# A helical minibinder against a Runella DsrE/DsrF family protein

The starting design is a 76-residue minibinder that lays two helices against its target, an intracellular sulfur oxidation DsrE/DsrF family protein from Runella. Nothing here is measured; all structures and outcomes are computed predictions.

Target sequence: MRTYRLIILLVFVSLASFAQKKFPYIKSGGGMFEVPEAEPIVDPKMKYKVLYEISKGADKPDSVNSTLDKLARLVNLHLSAGIPKQNLDVVAVIHFLGTPLILSDEAYKKKFGVPNPNTALINELAANGVKLYICGQSLYMRKLEKEPRNPAIRVTLSAMVLMTTLQSKGYVPIIP

Starting binder sequence: QDPKLSERDKEFALFYLDGAEQMYRQGEYKEAAEALQVARELLEDAGWKFPTAVKDMSKEEILQEILDLKERVEKQ

Modelled complex:
């Protein structure tokens, strides 16, 4: 009777070890698995220019936006693959259903009844050199242009113009 | 009847309703419902009222509401 309890505990510990995500660079999100058997592919001297689109909302107002979390994962993965931080240039544009992401905690609480759950992740991404834009058209269409914004968020005229401009400059688009 | 919409509110509501329909037809039902909710918030700011919460709608009800609201807003 007592011996199978020990076997069950050992099995659970083993499964947890296989499932453990790591947060090697961005700590507040973007969990990734280590893959020690992965073949190297990056050129660490190349400039990696990434354009990332955030157009989806959160599942719940009190949860981190999963598209934003995947952006953090993209950063963690590129750096873990061996790209030096100075060679990773990430621009994200928020528009459409993603627009509430940009609200200050106070403005988000007014609209949804909770502080913005994305604030820590946005601030960490920006502190790590990610350029985060809100589409000005989306701000106006959502009637949010007068609301206090997270100061880490930059405003662009249009997500479309930003995306065509950056793709013309060699940014690789990631649409998650 | 439906309260009057400014040209701005009509344009913005239709933008989100068109997006909602496109997402629905691509099988992105959660996103379609979210876009429908945004359109309804814009219309509620203009005085429109909605008795049923979007979260309580079936997949079929979401499409019907999108199409119904597009027609009603277009008539403005």
């Amino acid at each position: 009777m007592r011996t199978y309890r020990l076997i069950i505990l050992l099995v659970f510990v083993s499964l947890a070890s296989f499932a453990q995500k790591k947060f090697p660079y961005i700590k507040s999100g973007g969990g990734m698995f280590e893959v020690p058997e992965a073949e190297p592919i990056v050129d660490p001297k190349m400039k990696y220019k990434v354009l990332y689109e955030i157009s989806k909302g959160a599942d719940k107002p009190d949860s981190v936006n999963s598209t934003l979390d995947k952006l953090a994962r993209l950063v963690n993965l590129h750096l873990s693959a061996g790209i030096p931080k100075q060679n990773l240039d990430v621009v994200a544009v928020i528009h459409f259903l993603g627009t509430p992401l940009i609200l200050s905690d106070e403005a988000y609480k007014k609209k949804f009844g909770v502080p913005n759950p994305n604030t820590a992740l946005i601030n960490e991404l920006a502190a790590n050199g990610v350029k985060l834009y809100i589409c000005g058209q989306s701000l106006y269409m959502r009637k949010l242009e007068k609301e206090p914004r997270n100061p880490a968020i930059r405003v662009t005229l249009s997500a479309m113009v930003l995306m065509t401009t950056l793709q013309s400059k060699g940014y690789v688009p990631i649409i998650p | 009847q439906d309260p009057k919409l400014s040209e701005r509110d009509k344009e913005f509501a239709l933008f989100y309703l068109d997006g909602a329909e496109q997402m629905y037809r691509q099988g992105e039902y959660k996103e379609a419902a979210e876009a429908l909710q945004v359109a309804r918030e814009l219309l509620e700011d203009a005085g429109w009222k909605f008795p049923t919460a979007v979260k309580d709608m079936s997949k079929e009800e979401i499409l019907q509401e999108i199409l119904d609201l597009k027609e009603r807003v277009e008539k403005q």

On the binder's first helix, F12, F15, Y16 and M23 cover a largely hydrophobic patch formed by target F96, L97, M141 and R142. At its edge, binder R8 and D9 form salt bridges with target E145 and K143, respectively. The second helix runs from target K56 and D59, past L97, to K111 and K143.

Each mutant is made from, and compared with, the best design so far, called the baseline.

## The hydrophobic patch and its charged edges

Applied to the starting design, D9G with E31Y is predicted to be binding-neutral. Binder Y31 lies against target K56 and G57. Glycine gives up the salt bridge to target K143, and binder R8 loses its links to target Y140 and E145. Binder D45 picks up K143, however, which may cushion the loss. Neither edit is kept.

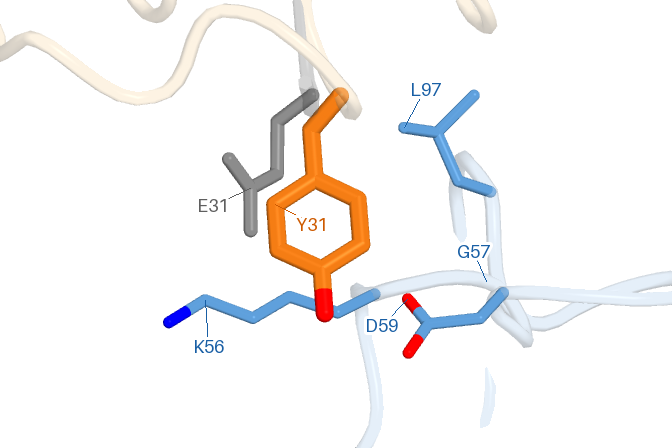
E31Y beside target K56, G57, D59 and L97, with the old side chain gray, the new one orange and target residues blue. Throughout, dashed lines are the polar contacts of just the one model drawn; the text counts only contacts that most of the models share.

The F15Y and L42S mutant shows essentially unchanged predicted binding. Tyrosine stays on target F96 and M141 and adds a hydrogen bond to S138, while the small serine loses leucine's contact with target K143. The gain and loss may cancel, or both may matter little. The baseline stands.

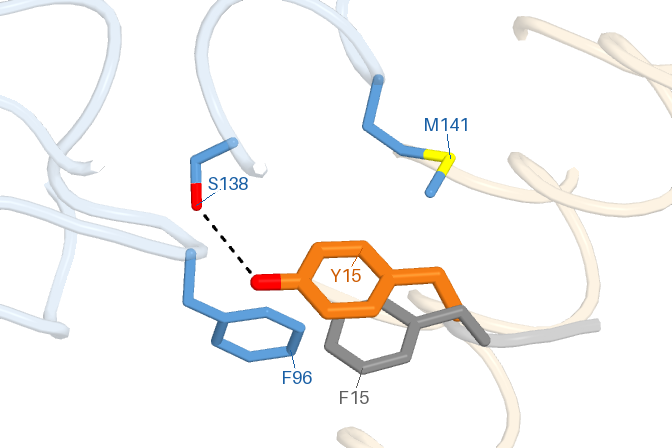
F15Y with target F96, S138 and M141.

Compared with the baseline, Y16F with M23L produces tighter predicted binding. Binder F16 keeps the tyrosine's contacts with target F96, M141 and R142, and binder L23 touches F96 but no longer L97. No new contact explains the gain. Dropping a hydroxyl may make the ring cheaper to bury, though neither edit is tested alone. Both are carried forward.

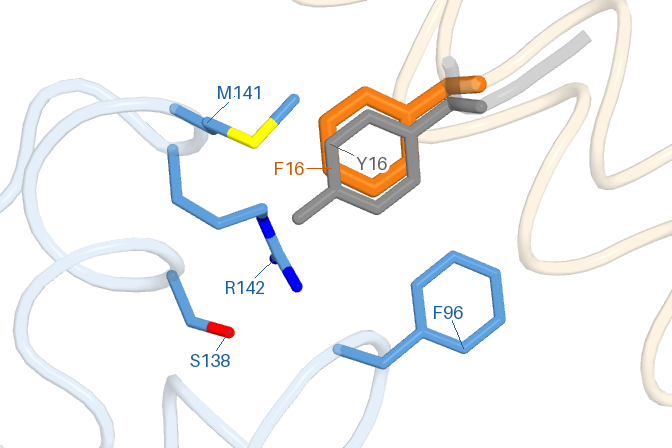
Y16F among target F96, S138, M141 and R142.

With D9N and E34R, predicted binding weakens. Binder R34 keeps the glutamate's contacts with target G57 and L97, adding a hydrogen bond to the A58 backbone and a salt bridge with D59. Binder N9, meanwhile, offers target K143 only a hydrogen bond in place of a salt bridge. Extra contacts do not guarantee a better design, and both edits are dropped.

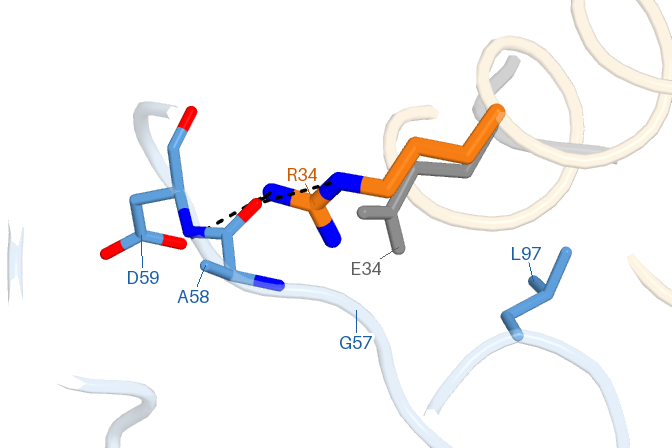
E34R near target G57, A58, D59 and L97.

All told, the F12L and E34Y mutant is expected to bind more weakly. Binder Y34 meets target G57 and L97, as glutamate does in the baseline. Binder L12 retains target M141 but loses Y140, suggesting that leucine covers this surface less well than a ring. The baseline is unchanged.

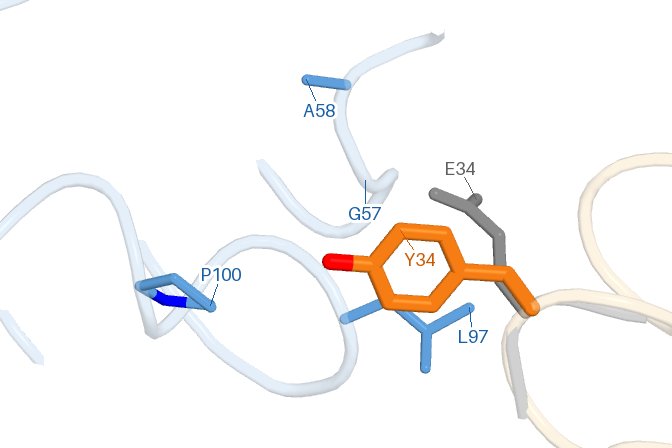
E34Y alongside target G57, A58, L97 and P100.

## The rings facing target F96 and M141

Applied to the baseline, D9Q with F16I strongly disfavors predicted binding and is discarded. The mutant cannot be placed reliably on the target, so its contacts are unknown. The edits remove both the charge that pairs with target K143 and the flat ring that spans target F96, M141 and R142. Either loss could be responsible.

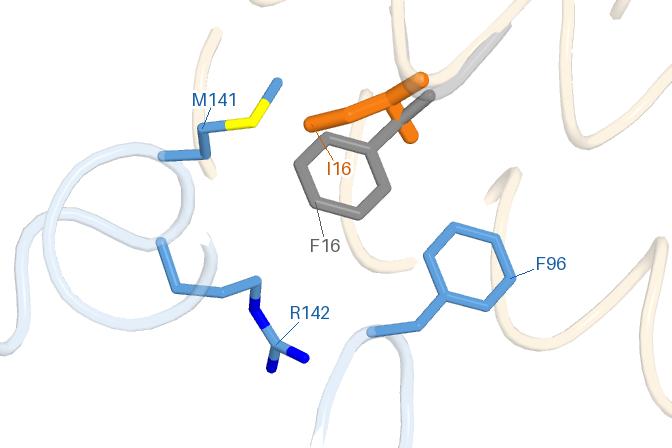
F16I laid onto the baseline's pose, with target F96, M141 and R142.

The F15E and V38D mutant shows greatly reduced predicted binding and is also set aside. Again, no trustworthy arrangement emerges. In the baseline, binder F15 rests on target F96 and M141, and binder V38 on target R142. Carboxylates are costly to strip of water, which probably makes them poor substitutes for this nonpolar packing.

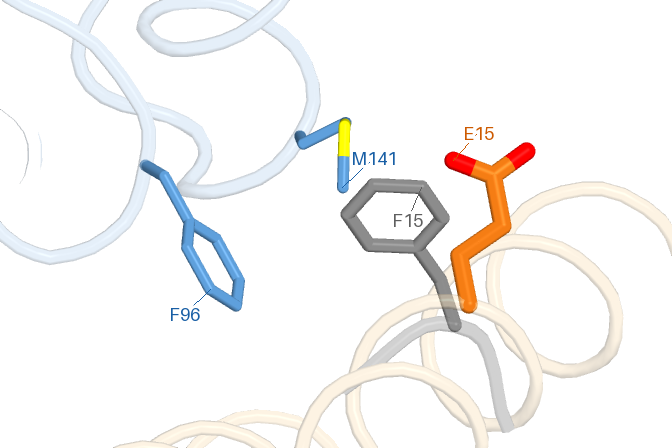
F15E with target F96 and M141.

Compared with the baseline, F15M with F16M produces looser modelled binding. Binder position 15 loses target F96, and position 16 loses target R142. Methionine is still hydrophobic, so the patch seems to reward the breadth and rigidity of a ring as well. Both phenylalanines stay.

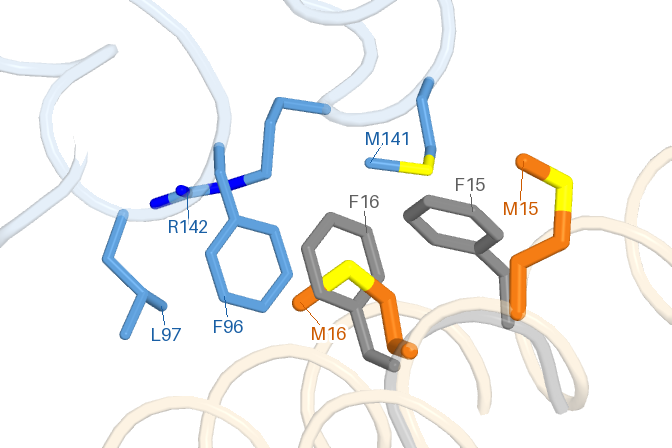
F15M and F16M facing target F96, L97, M141 and R142.

## The target's K56 loop and the borders of the patch

With E31D and E34D, predicted binding improves. Binder D31 preserves the packing and salt bridge with target K56, while binder D34 stays against target L97 and lets go of G57. The contacts do not explain the improvement, although shorter acids may lose less freedom of movement on binding. Both edits join the baseline.

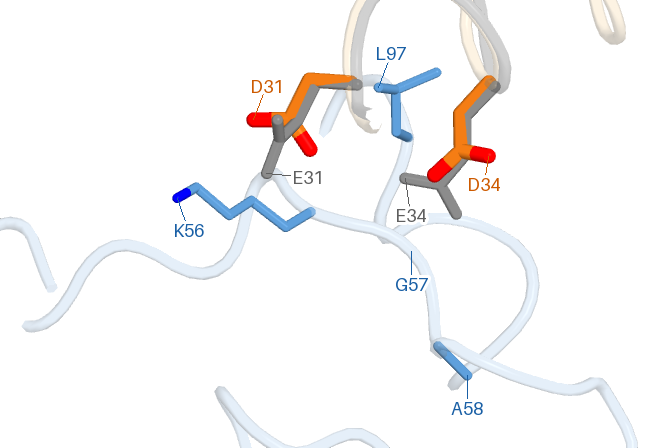
E31D and E34D beside target K56, G57, A58 and L97.

Overall, the R8K and L23F mutant is predicted to bind more weakly. In this baseline, binder R8 sits near the like charge of target K143, whereas lysine makes no lasting contact. Binder F23 reaches target L97 as well as F96. Neither change looks harmful, so the cause is unclear. The pair is not kept.

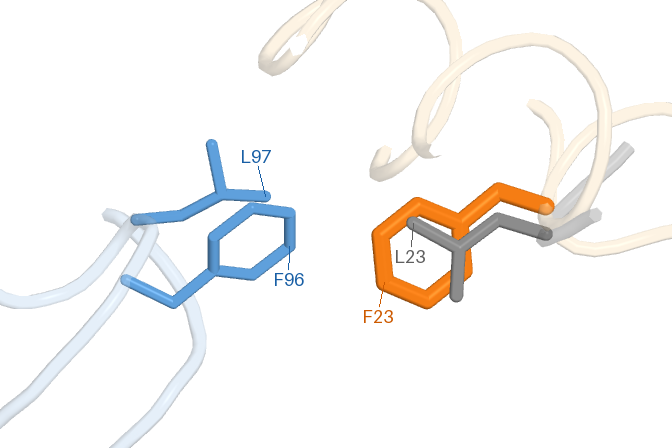
L23F next to target F96 and L97.

Applied to the baseline, F12H with E28Y disfavors modelled binding and is dropped. Histidine still touches target M141, but it is more polar than phenylalanine and may suit that neighbor less. In the binder's loop, Y28 loses the glutamate's glancing contact with target K56, and binder D31 also loses its salt bridge to that lysine.

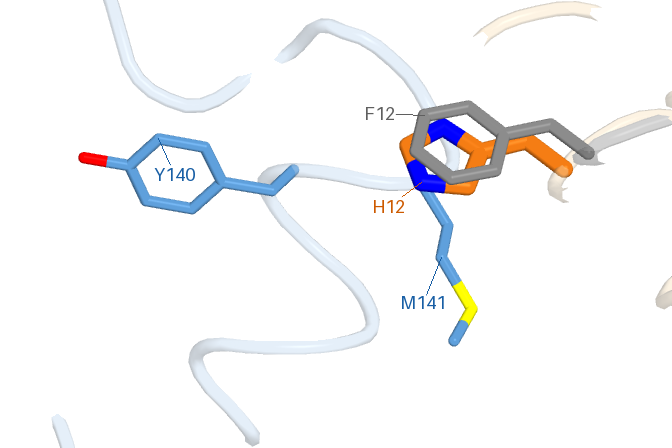
F12H near target Y140 and M141.

The F12L and D31N mutant shows sharply reduced predicted binding. Leucine remains on target M141. Binder N31 touches target K56 and L97 but lacks the charge for a salt bridge. This fall is larger than in the earlier F12L mutant, hinting that the charge matters, although the baseline and companion edit both differ. Neither edit is retained.

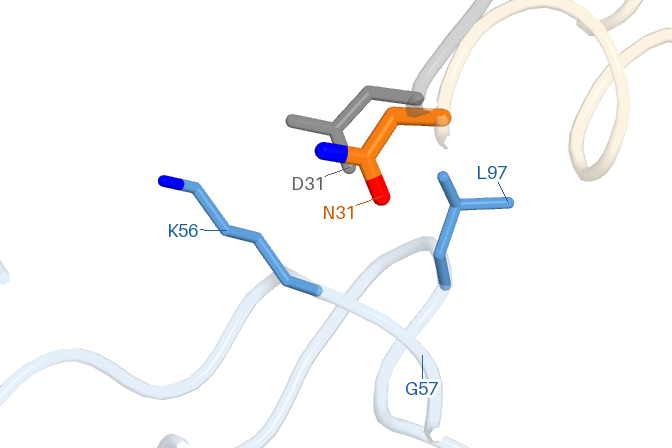
D31N with target K56, G57 and L97.

Compared with the baseline, A35W with L42Q produces much looser predicted binding and is rejected. Binder A35 only grazes target F96 and L97, while tryptophan presses against F96. Binder Q42 trades packing against target K143 for a hydrogen bond to the M141 backbone. The binder shifts, plausibly to accommodate the bulky ring, pulling its F15 and L23 off target F96 and its F16 off target R142.

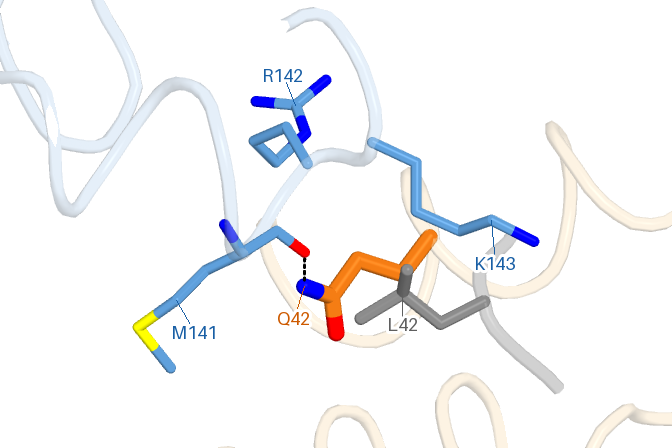
L42Q beside target M141, R142 and K143.

With F12E and D34W, predicted binding weakens greatly. Binder E12 still meets target M141, but now puts a charge against a nonpolar side chain. Binder W34 touches target G57 in addition to L97, and the nearby salt bridge from binder D31 to target K56 disappears. Either edit could contribute, and the baseline stands.

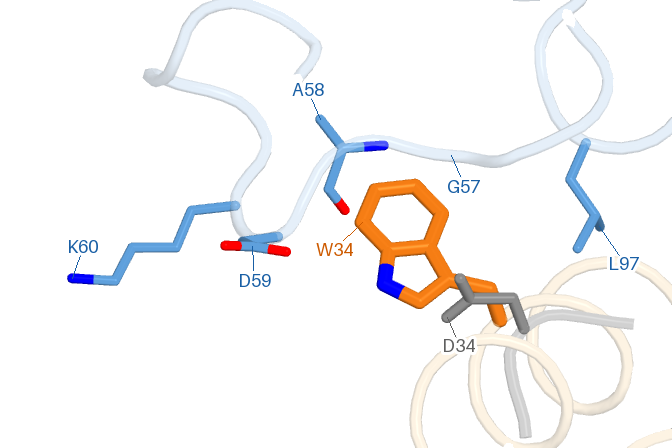
D34W among target G57, A58, D59, K60 and L97.

## Around target F96 and K143

All told, the G19E and Q22K mutant is predicted to bind more strongly. Neither original residue has a consistent contact with the target. Binder E19 now leans on target F96, presumably through the carbon portion of its side chain, while binder K22 stays clear. Replacing glycine may also steady the helix, as could opposite charges a turn apart. The edits are carried forward together.

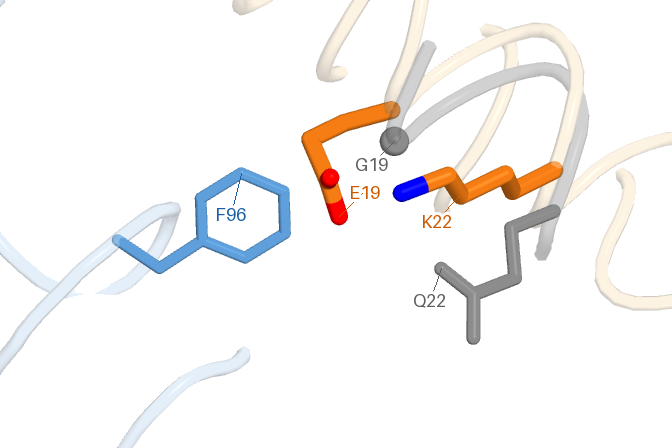
G19E and Q22K with target F96.

Applied to the baseline, D9F with E41F heavily disfavors predicted binding and is discarded. No dependable placement is found for this mutant. The original acids pair with target K143 and K111, respectively, so losing charge complementarity is a likely cause.

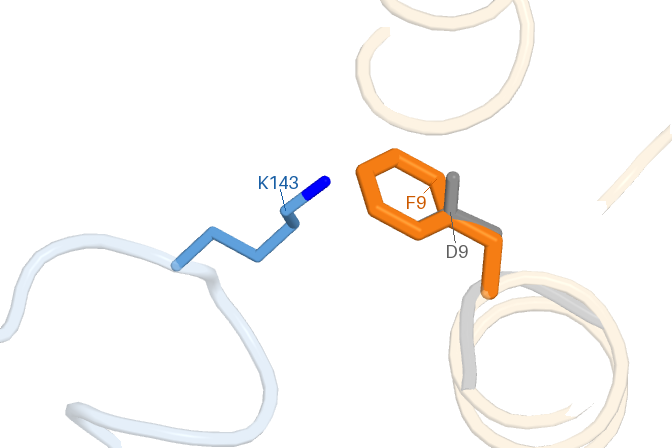
D9F laid onto the baseline's pose, with target K143.

The R8E and L42I mutant shows about the same predicted binding as the baseline. Binder E8 gives up the salt bridge with target E145 and only brushes K143. Binder I42 leaves target K143 and just grazes M141. Both original contacts appear dispensable, but the edits bring no clear gain and are not adopted.

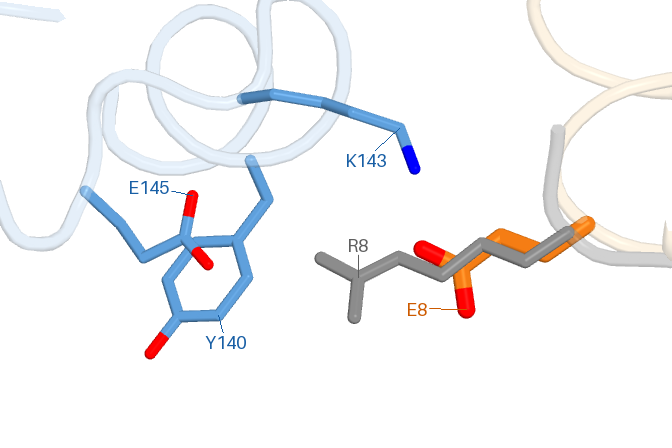
R8E near target Y140, K143 and E145.

Compared with the baseline, D9F with E28R produces far looser predicted binding. Binder F9 lies against target K143 without balancing its charge, and binder R28 brings a positive charge close to target K56. The salt bridges from binder D31 to target K56 and from binder R8 to target E145 also vanish. Both edges of the interface appear to suffer, and neither edit is kept.

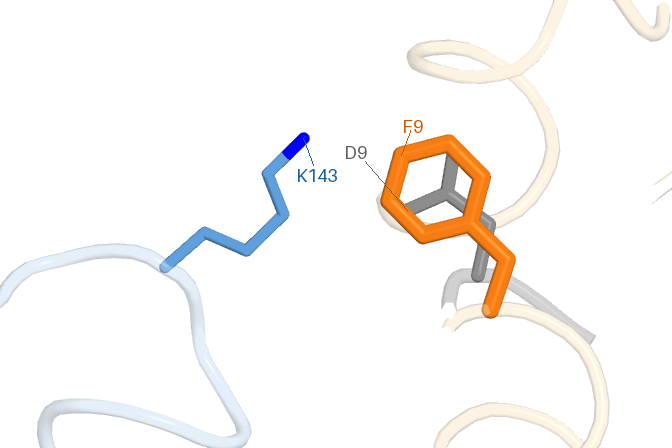
D9F beside target K143.

## The whole interface

The best design carries Y16F, G19E, Q22K, M23L, E31D and E34D. Its interface is modelled with confidence, and it is predicted to bind far better than the starting design.

Final binder sequence: QDPKLSERDKEFALFFLDEAEKLYRQGEYKDAADALQVARELLEDAGWKFPTAVKDMSKEEILQEILDLKERVEKQ

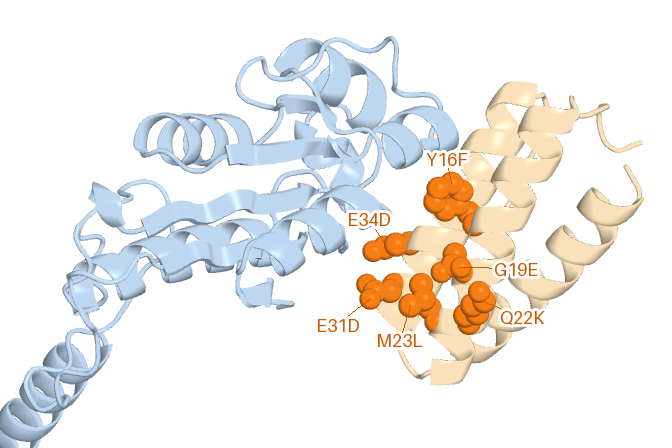
The final complex, with the target pale blue, the binder pale orange and side chains that differ from the start as orange spheres.

The predictions favor an aromatic core at binder positions 12, 15 and 16, covering target F96, M141 and R142. Phenylalanine suits all three, and tyrosine appears tolerable at 15. Mutants with aliphatic, acidic or histidine replacements in this core all fare worse, though each carries two edits. Around the core, the favored binder has L23, E19 together with K22, a small residue at 35 and valine at 38.

At the edges, the predictions favor acids facing the target's lysines: binder D31 for K56, D9 for K143 and, on thinner evidence, E41 for K111. The only mutant to lose D9 without a predicted cost has binder D45 taking over its partner. Aspartates at binder positions 31 and 34 are preferred, as a pair, to glutamates, while positions 8 and 42 look more forgiving. The changes to avoid are those that put charge into the aromatic core, crowd binder position 35, or leave target K56 or K143 without an acidic partner.